# Editing a minibinder against an Amblyomma americanum lipocalin

The target was a lipocalin from Amblyomma americanum.

Target sequence: MVRRICLFLCIAIFRSSADTSGTCPGPNVMDGWSFLRNNSQVDMVKRNFNMTANITCMSSNTTSKIDATHTVHQFVRYRNLTSNSWVNGTQTLIAYADEGGKYNFMNTTQTLGPVNTSYTFLYTAENCTVVKVKYLFNETSDTSSASTEGALSWCALWVRDTDFNNPHNCCEEFFQKNCTKPVYEVYNATQCKAF

Starting minibinder: NELIDELRKVVKALRRIIADDKLTLDQLLFYAGILGNIAEQVLEDADEDDLDELESIEELADSVKDPEEAKEALQRFVALFEAYIERN

Modelled complex:
């Protein structure tokens, strides 16, 4: 009886103190909605999909959030190595709750081009996130059933720009364990931060 | 099959993209990037002729200078995907 009580207390302490033991917290600590902060840039440092047109240095800056509709406005920037140019754009995302009530599903609502995008925030830590991406060809965004399920979806690892040089080991571990190869490193200081 | 159904949607959207005269070079190159990734996944176990064509399309996409050249790369992706759909 005493030994069983001690085991339960040790387990409870371990789970409640995951950061102090070097154990990565579970995927429910922070959701994608909370990760995207006003006037905060996030950088795509890693992905398991190639972009043949030499797309690199992708970043997203959240310019506003609307709590009533779970709407996020973003300024997106990337470097196109084919044209040797920086490309700027905006996108609008609407977030939806998952089964656990966490806002980890997001769809684009802009129609600037014929392709909408779905995101699932698979694992979010304080300074990084792993996101699943699906491009929705010939489909409209569905506000009630946004999903990255099915074929032709991929992973990307995003970090806060202010933590670019700081460790993000939990997101790296999650990415390595849950995202298929090949893996591409797509953000480096020389190409992306020279300004 | 689910992959084939997704790829049919990709082909249909590509035809709309190619026909759209308002898309910029950078928008077309972004789509070419996504399509290269789809092709790499779809053709992972494909024969040498398909892999050679994919490499050629990717080289074209890396060297294009205007929207018409970018659309040529997209048209070659359409042909590649249609051939895959017919075989499977």
């Amino acid at each position: 009886m005493v030994r069983r009580i001690c085991l339960f207390l040790c387990i409870a302490i371990f789970r409640s103190s995951a950061d102090t033991s070097g154990t990565c917290p579970g995927p429910n600590v922070m959701d994608g909605w909370s990760f995207l902060r006003n006037n905060s840039q996030v950088d795509m440092v890693k992905r398991n999909f190639n972009m043949t047109a030499n797309i690199t240095c992708m970043s997203s800056n959240t310019t506003s959030k609307i709590d009533a509709t779970h709407t996020v406005h973003q300024f997106v920037r990337y470097r196109n190595l084919t044209s040797n140019s920086w490309v700027n754009g905006t996108q609008t995302l609407i977030a939806y709750a998952d089964e656990g009530g966490k806002y980890n599903f997001m769809n684009t609502t802009q129609t600037l081009g014929p392709v909408n995008t779905s995101y699932t925030f698979l694992y979010t830590a304080e300074n990084c996130t792993v996101v699943k991406v699906k491009y929705l060809f010939n489909e409209t965004s569905d506000t009630s059933s946004a999903s990255t399920e099915g074929a032709l979806s991929w992973c990307a690892l995003w970090v806060r720009d202010t933590d670019f040089n700081n460790p993000h080991n939990c997101c790296e571990e999650f990415f390595q364990k849950n995202c298929t190869k090949p893996v591409y490193e797509v953000y480096n200081a020389t190409q992306c931060k020279a300004f | 099959n689910e992959l084939i159904d997704e790829l049919r949607k990709v082909v249909k959207a590509l035809r709309r993209i190619i026909a759209d005269d308002k898309l910029t070079l950078d928008q077309l190159l972004f789509y070419a990037g996504i399509l290269g990734n789809i092709a790499e996944q779809v053709l992972e176990d494909a024969d040498e002729d398909d892999l050679d064509e994919l490499e050629s399309i990717e080289e074209l996409a890396d060297s294009v200078k205007d929207p018409e050249e970018a659309k040529e790369a997209l048209q070659r992706f359409v042909a590649l995907f249609e051939a895959y759909i017919e075989r499977n």

All structures and binding outcomes described here were computed, and none was measured.

## Step 1: Gly36 to Trp

Changing Gly36 to Trp in the binder's second helix sent computed binding down. The glycine had only grazed the target's Thr52, while the tryptophan rested against it. That closer contact did not explain the drop, though the large indole ring may have been awkward to accommodate so near a target loop. The starting design remained the parent, the best design so far and the basis for the next edit.

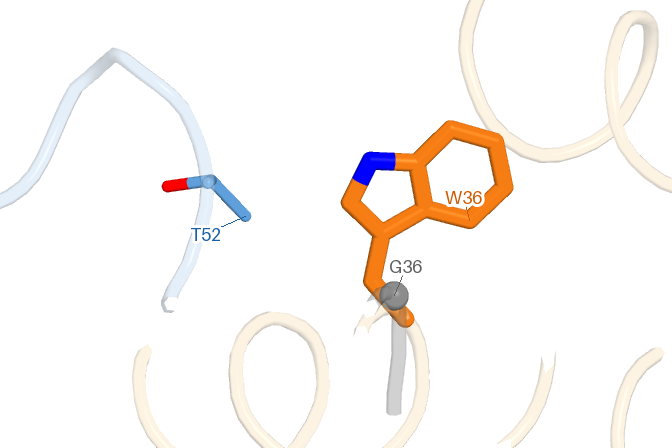
Gly36 to Trp beside the target's Thr52, with the old side chain in gray, the new one in orange and the target residue in blue. Here and below, any dashes link polar atoms that lie close in one sampled model; a bond that most other predictions lack is treated as absent in the text.

## Step 2: Lys9 to Leu and Phe30 to Glu

With Lys9 to Leu in helix 1 and Phe30 to Glu in helix 2, the design scored far below the parent. Position 9 lost only faint contacts with the target's Phe137 and Glu139. Phe30, however, had nestled among the target's Met51, Ile55, Tyr78 and Tyr135, and glutamate traded all of those for Pro114.

Swapping an aromatic ring for a charge at this hydrophobic patch was the likelier cause, although the edits were not tested separately. Neither was kept.

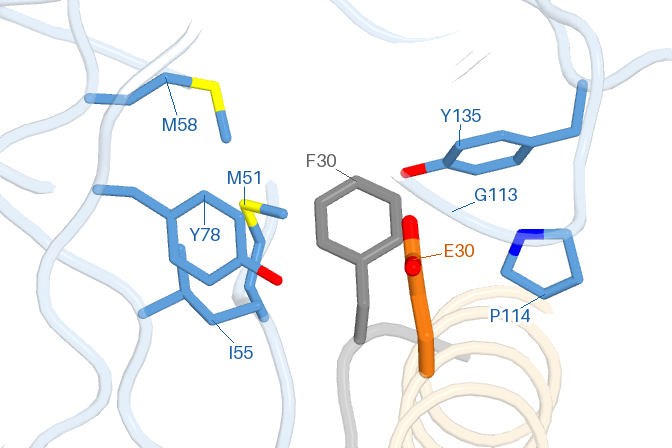
Phe30 to Glu, with target residues including Met51, Ile55, Tyr78, Pro114 and Tyr135.

## Step 3: Ile17 to Leu and Ala61 to Thr

Ile17 to Leu in helix 1, paired with Ala61 to Thr in helix 3, left computed binding about where it was. Leucine settled against the target's Pro114, which isoleucine had only brushed. Position 61 stayed at the fringe, skimming the target's Thr82 before the edit and Thr52 as well afterward. The parent was retained.

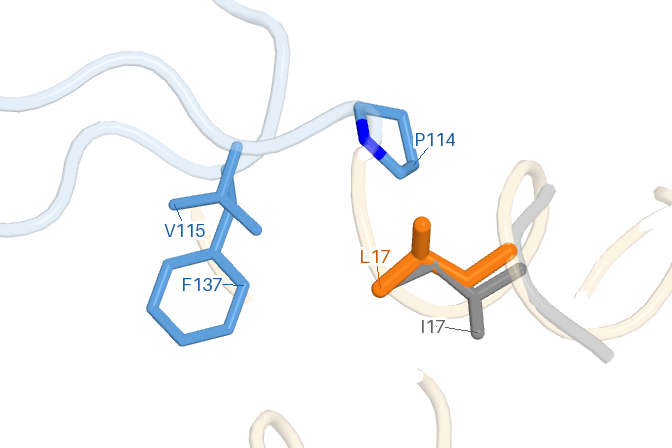
Ile17 to Leu near the target's Pro114, Val115 and Phe137.

## Step 4: Arg16 to Glu

Reversing a charge in helix 1, Arg16 to Glu, gave a design that scored about level with the parent. Arginine had made only glancing contact with the target's Asn138, and glutamate was similarly loose against Asn138 and Pro114. Neither charge seemed to matter much here, and the edit was set aside.

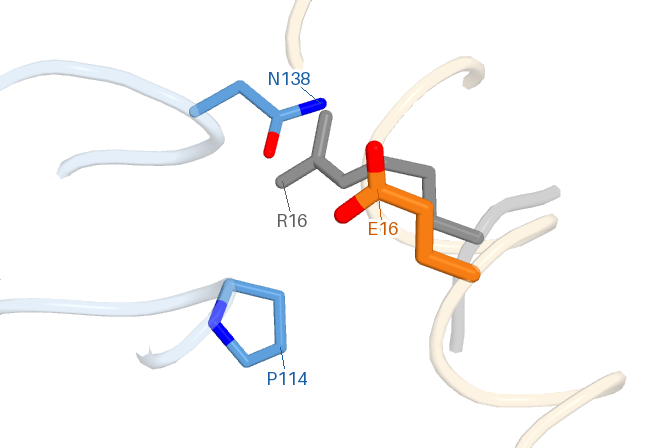
Arg16 to Glu with the target's Pro114 and Asn138.

## Step 5: Lys9 to Gly and Asp62 to Asn

Computed binding went up with Lys9 to Gly in helix 1 and Asp62 to Asn in helix 3. Both positions touched the target only lightly before and after, the first near its Phe137 and the second near its Thr52, Asn54 and Thr82.

The new contacts arose elsewhere. The binder's Leu23 met the target's Pro114, its Ile34 met Met51, and its Gln27 hydrogen-bonded to the backbone of Leu112. Removing one or both charges may have let the binder settle differently, but neither edit could be credited alone. Both went into the new parent.

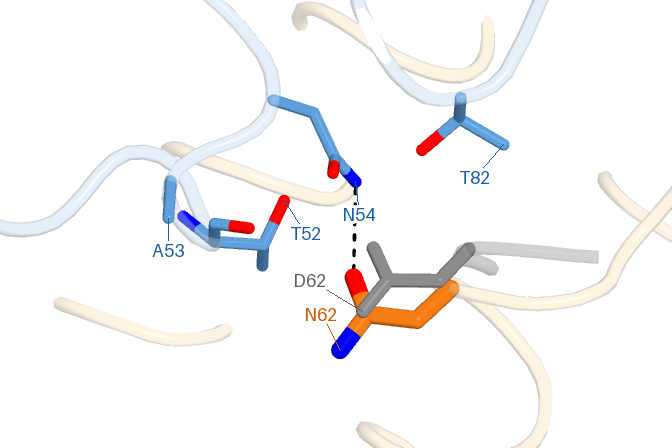
Asp62 to Asn near the target's Thr52, Ala53, Asn54 and Thr82.

## Step 6: Glu58 to Lys

Glu58 to Lys, in helix 3, scored above the parent. The parent's glutamate had no stable contact with the target, whereas lysine lay against the target's Thr52. The binder's Glu6 also gained packing and a backbone hydrogen bond with the target's Leu152, and its Phe30 reached Met58 on the target.

Lysine's long, flexible chain may have suited the Thr52 loop better than a carboxylate did, even though it formed no salt bridge with the target. The edit was carried forward.

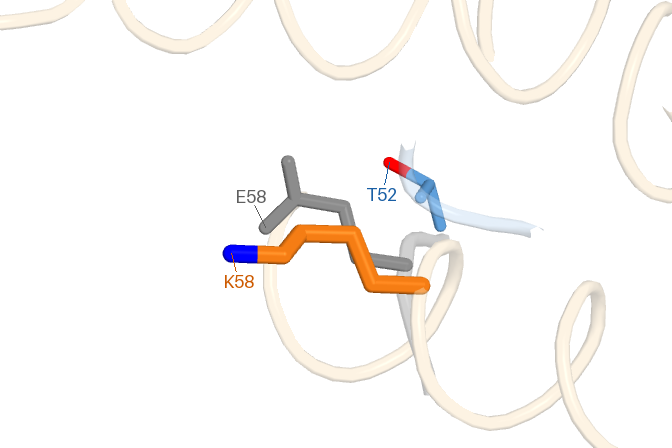
Glu58 to Lys beside the target's Thr52.

## Step 7: Glu6 to Asp and Ile38 to Val

Shortening two side chains, through Glu6 to Asp in helix 1 and Ile38 to Val in helix 2, brought computed binding down. Glu6 had formed a salt bridge with the target's Lys134, lain along its loop from Gly150 to Leu152, and hydrogen-bonded to the backbone of Ala151 and Leu152. Aspartate kept only the packing against Leu152.

Valine preserved isoleucine's contacts with the target's Leu152 and Trp154, although the binder's Gln41 lost its hydrogen bond to Trp154. The contacts pointed mainly to position 6, where the same charge on a shorter chain apparently could not reach its partners. Both edits were discarded.

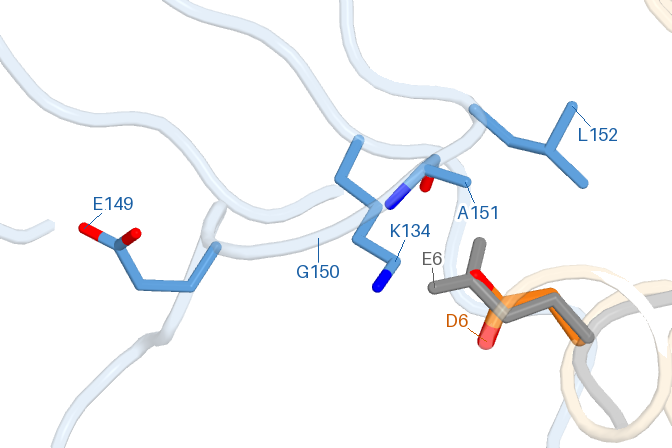
Glu6 to Asp with the target's Lys134 and residues Glu149 to Leu152.

## Step 8: Val10 to Arg

The design carrying Val10 to Arg in helix 1 scored below the parent. Valine had simply leaned on the target's Phe137. Arginine kept that contact and added a salt bridge to the target's Glu139 and a hydrogen bond to the backbone of Tyr135.

It also brought a positive charge close to the target's Lys134, while the binder lost packing from Glu6 to Leu152 and from Ile17 and Leu23 to Pro114. Those costs plausibly outweighed the added polar bonds. Valine stayed.

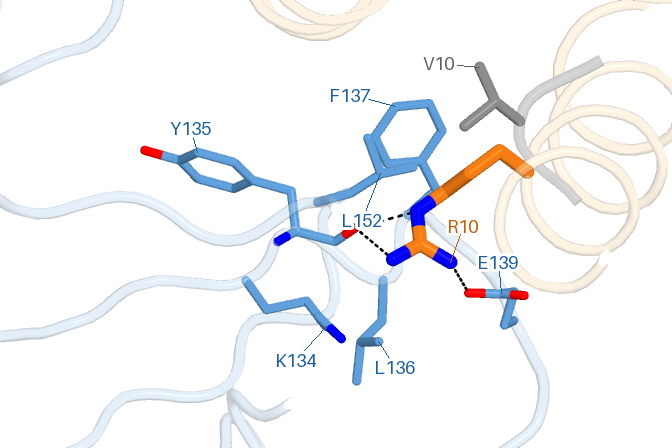
Val10 to Arg among target residues including Lys134, Tyr135, Phe137 and Glu139.

## Step 9: Glu6 to Leu and Leu29 to Tyr

Glu6 to Leu in helix 1, together with Leu29 to Tyr in helix 2, drove computed binding sharply down. Leucine could not reproduce glutamate's salt bridge or hydrogen bonds, and it sat against the target's Ser147 and Thr148 instead. Position 29 left the target's Ala53 for Tyr78 and Asn80, hydrogen-bonding to the latter.

The whole binder shifted, and its Leu3, Phe30 and Ile34 each lost a contact. Losing the Glu6 network was a reasonable explanation, in line with step 7, but the bulkier tyrosine may have contributed. The parent stood.

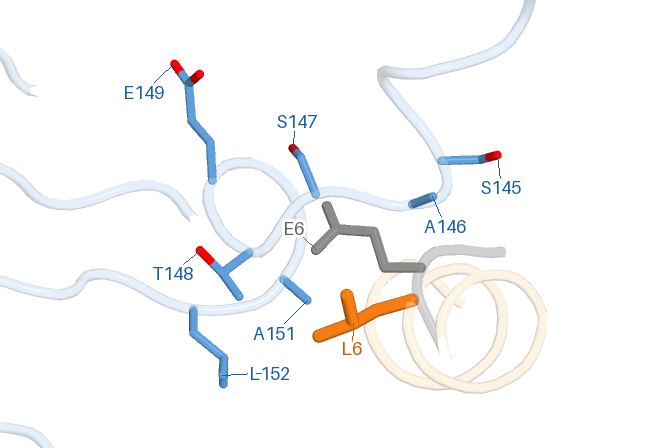
Glu6 to Leu with target residues including Ser147, Thr148, Ala151 and Leu152.

## Step 10: Gly36 to Asn and Asn37 to Ala

Two neighboring edits in helix 2, Gly36 to Asn and Asn37 to Ala, together scored above the parent. Asn36 packed against the target's Thr52 and hydrogen-bonded to the backbone of Asn50, as Asn37 had done before. Ala37 retained contact with the target's Phe49 and Trp154, and its own backbone bonded to that of Asn50.

The binder's Glu40 also engaged Asn50 and its Leu35 reached Phe137, although some packing on the target's Pro114 and Met51 was lost. The pair seemed to divide the work, with a polar group facing the loop backbone and a small nonpolar one facing the aromatic rings. This design became the parent.

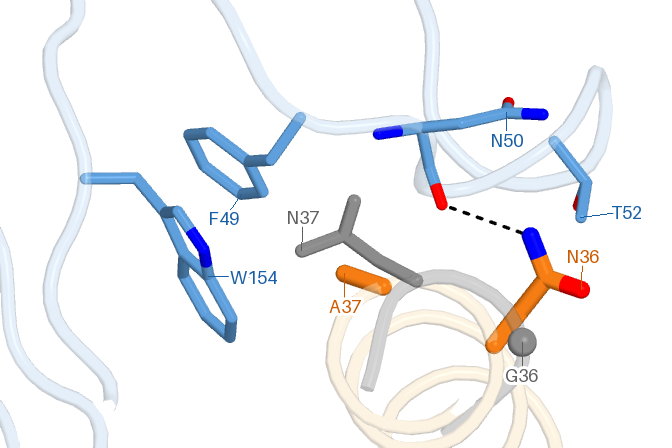
Gly36 to Asn and Asn37 to Ala with the target's Phe49, Asn50, Thr52 and Trp154.

## Step 11: Glu2 to Leu and Glu40 to Arg

Computed binding went down after Glu2 to Leu in helix 1 and Glu40 to Arg in helix 2. Glu2 had rested on the target's Gly150, which leucine only skimmed. Glu40 had packed against the target's Asn50 and hydrogen-bonded to it, and arginine left just a faint touch. New backbone hydrogen bonds from the binder's Ala32 and Gly33 to the target's Thr52 evidently did not compensate. Either edit could have been responsible, and both were dropped.

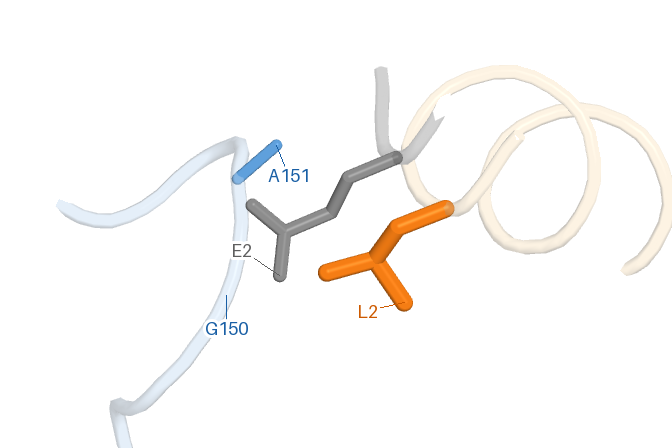
Glu2 to Leu beside the target's Gly150 and Ala151.

## Step 12: Gly33 to Tyr

Gly33 to Tyr, in helix 2, scored below the parent. Glycine had lightly touched the target's Asn50, Met51 and Ile55. Tyrosine pressed against Met51 and Ile55 and hydrogen-bonded to the target's Asn80, but the binder's Phe30 lost its contact with Ile55. The new ring may have competed for a surface that Phe30 already covered well. Glycine was retained.

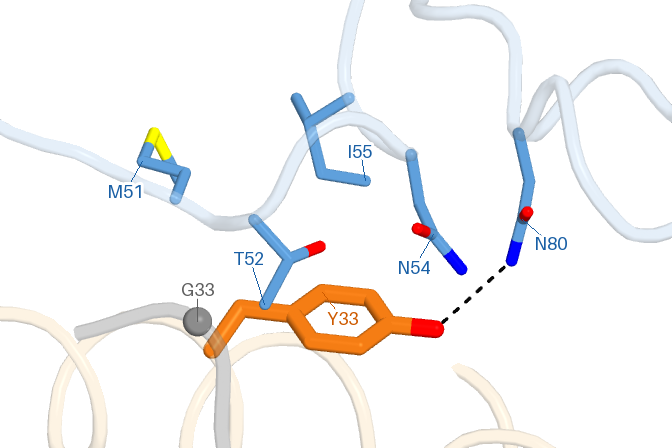
Gly33 to Tyr with target residues including Met51, Ile55 and Asn80.

## Step 13: Ala13 to Ser and Ala37 to Met

Combining Ala13 to Ser in helix 1 with Ala37 to Met in helix 2 sent computed binding a long way down. Serine sat on the target's Phe137 as alanine had. Methionine kept the target's Phe49 and Trp154 and added Met51 and Tyr135, but the backbone hydrogen bond with Asn50 disappeared.

The longer side chain may have held the helix away from that loop, though a polar serine against Phe137 could also have cost something. Neither edit was adopted.

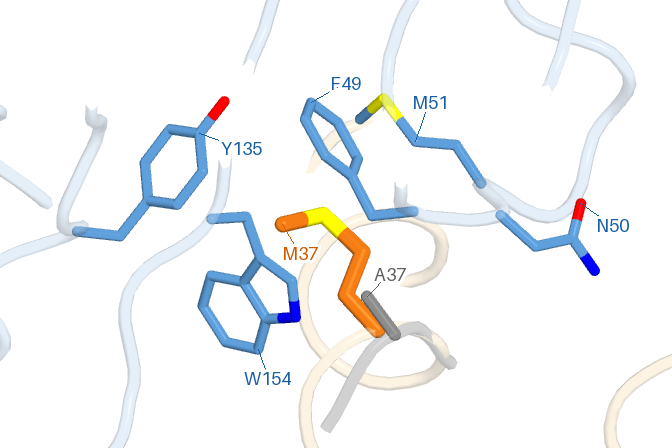
Ala37 to Met among the target's Phe49, Asn50, Met51, Tyr135 and Trp154.

## Step 14: Arg16 to Asn

Arg16 to Asn in helix 1 left computed binding essentially unchanged. In this parent, unlike that of step 4, arginine formed a salt bridge with the target's Glu139, while asparagine made no lasting target contact. The bridge apparently contributed little, as often happens with charge pairs exposed to water. The parent kept its arginine.

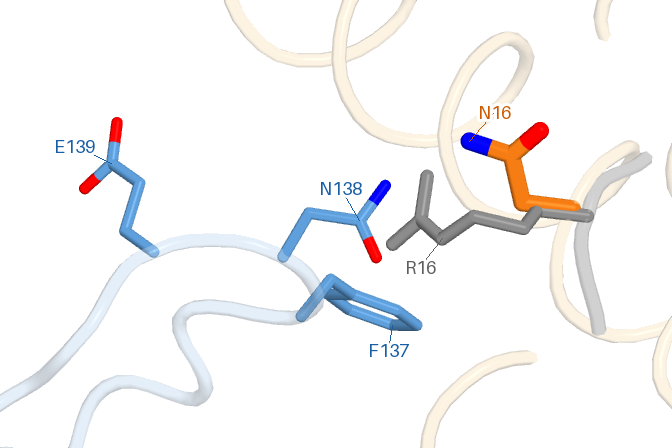
Arg16 to Asn near the target's Phe137, Asn138 and Glu139.

## Step 15: Ala13 to Trp and Phe30 to Tyr

With Ala13 to Trp in helix 1 and Phe30 to Tyr in helix 2, the design scored roughly even with the parent. Tryptophan kept the contact with the target's Phe137 and added Val115. Tyrosine held on to the target's Met51, Ile55 and Tyr78 but gave up Met58, Pro114, Val115 and Tyr135, and the binder's Leu35 came off Phe137. A gain may have offset a loss, or both edits may have been nearly neutral. They were not carried forward.

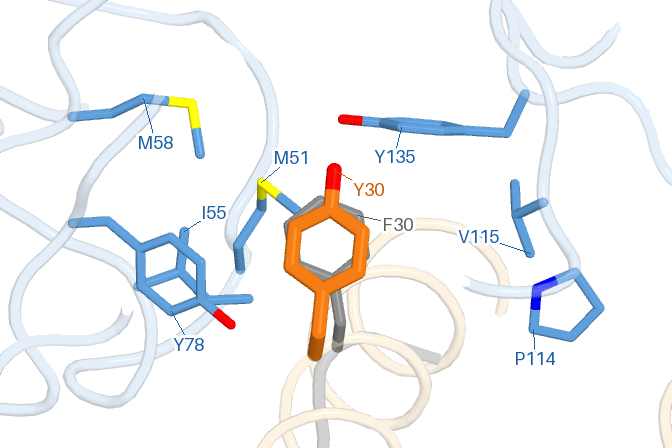
Phe30 to Tyr with the target's Met51, Ile55, Met58, Tyr78, Pro114, Val115 and Tyr135.

## The final design

The best design came from step 10 and scored far above the start. It carried Lys9 to Gly, Gly36 to Asn, Asn37 to Ala, Glu58 to Lys and Asp62 to Asn, and its interface was predicted with confidence.

Final sequence: NELIDELRGVVKALRRIIADDKLTLDQLLFYAGILNAIAEQVLEDADEDDLDELESIKELANSVKDPEEAKEALQRFVALFEAYIERN

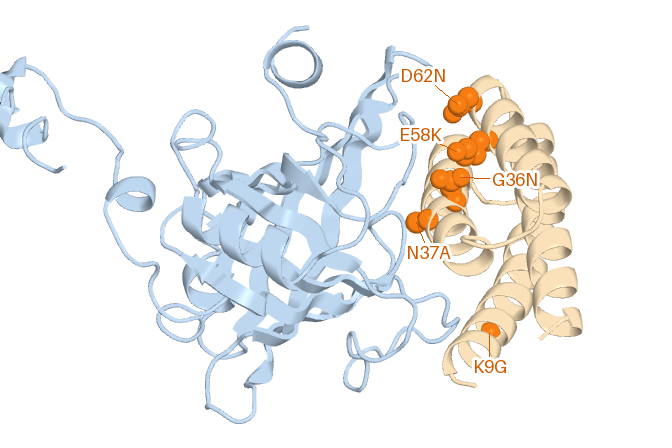
The final complex, with the target in pale blue, the binder in pale orange and the side chains that differ from the start as orange spheres.

## What this target wants from a binder

The predictions favored a hydrophobic face on helix 2. An aromatic residue at binder position 30 covered the target's patch around Met51, Ile55, Tyr78 and Tyr135. The binder's Tyr31, Ile34, Leu35 and Ile38 extended that face over the target's Val115, Phe137, Leu152 and Trp154, helped by Leu3, Val10 and Ala13 from helix 1.

Around this core, they favored polar groups with the reach to meet their partners. The binder's Glu6 engaged both the target's Lys134 and the backbone of Ala151 and Leu152, and both designs that replaced it scored lower, each alongside another edit. At the target's Asn50, the preferred binder combination was asparagine at 36, a small alanine at 37 and glutamate at 40. Lysine at 58 and the pairing of Gly9 with Asn62 also raised computed binding, perhaps indirectly, since only Asn62 of the three held a steady contact in the final model.

The predictions argued against large rings at binder positions 33 and 36, and against arginine at 10, close to the target's Lys134. Less certainly, because the edits came in pairs, they disfavored a negative charge at 30 and a long side chain at 37. Added contacts often failed to raise computed binding when established ones were lost in exchange.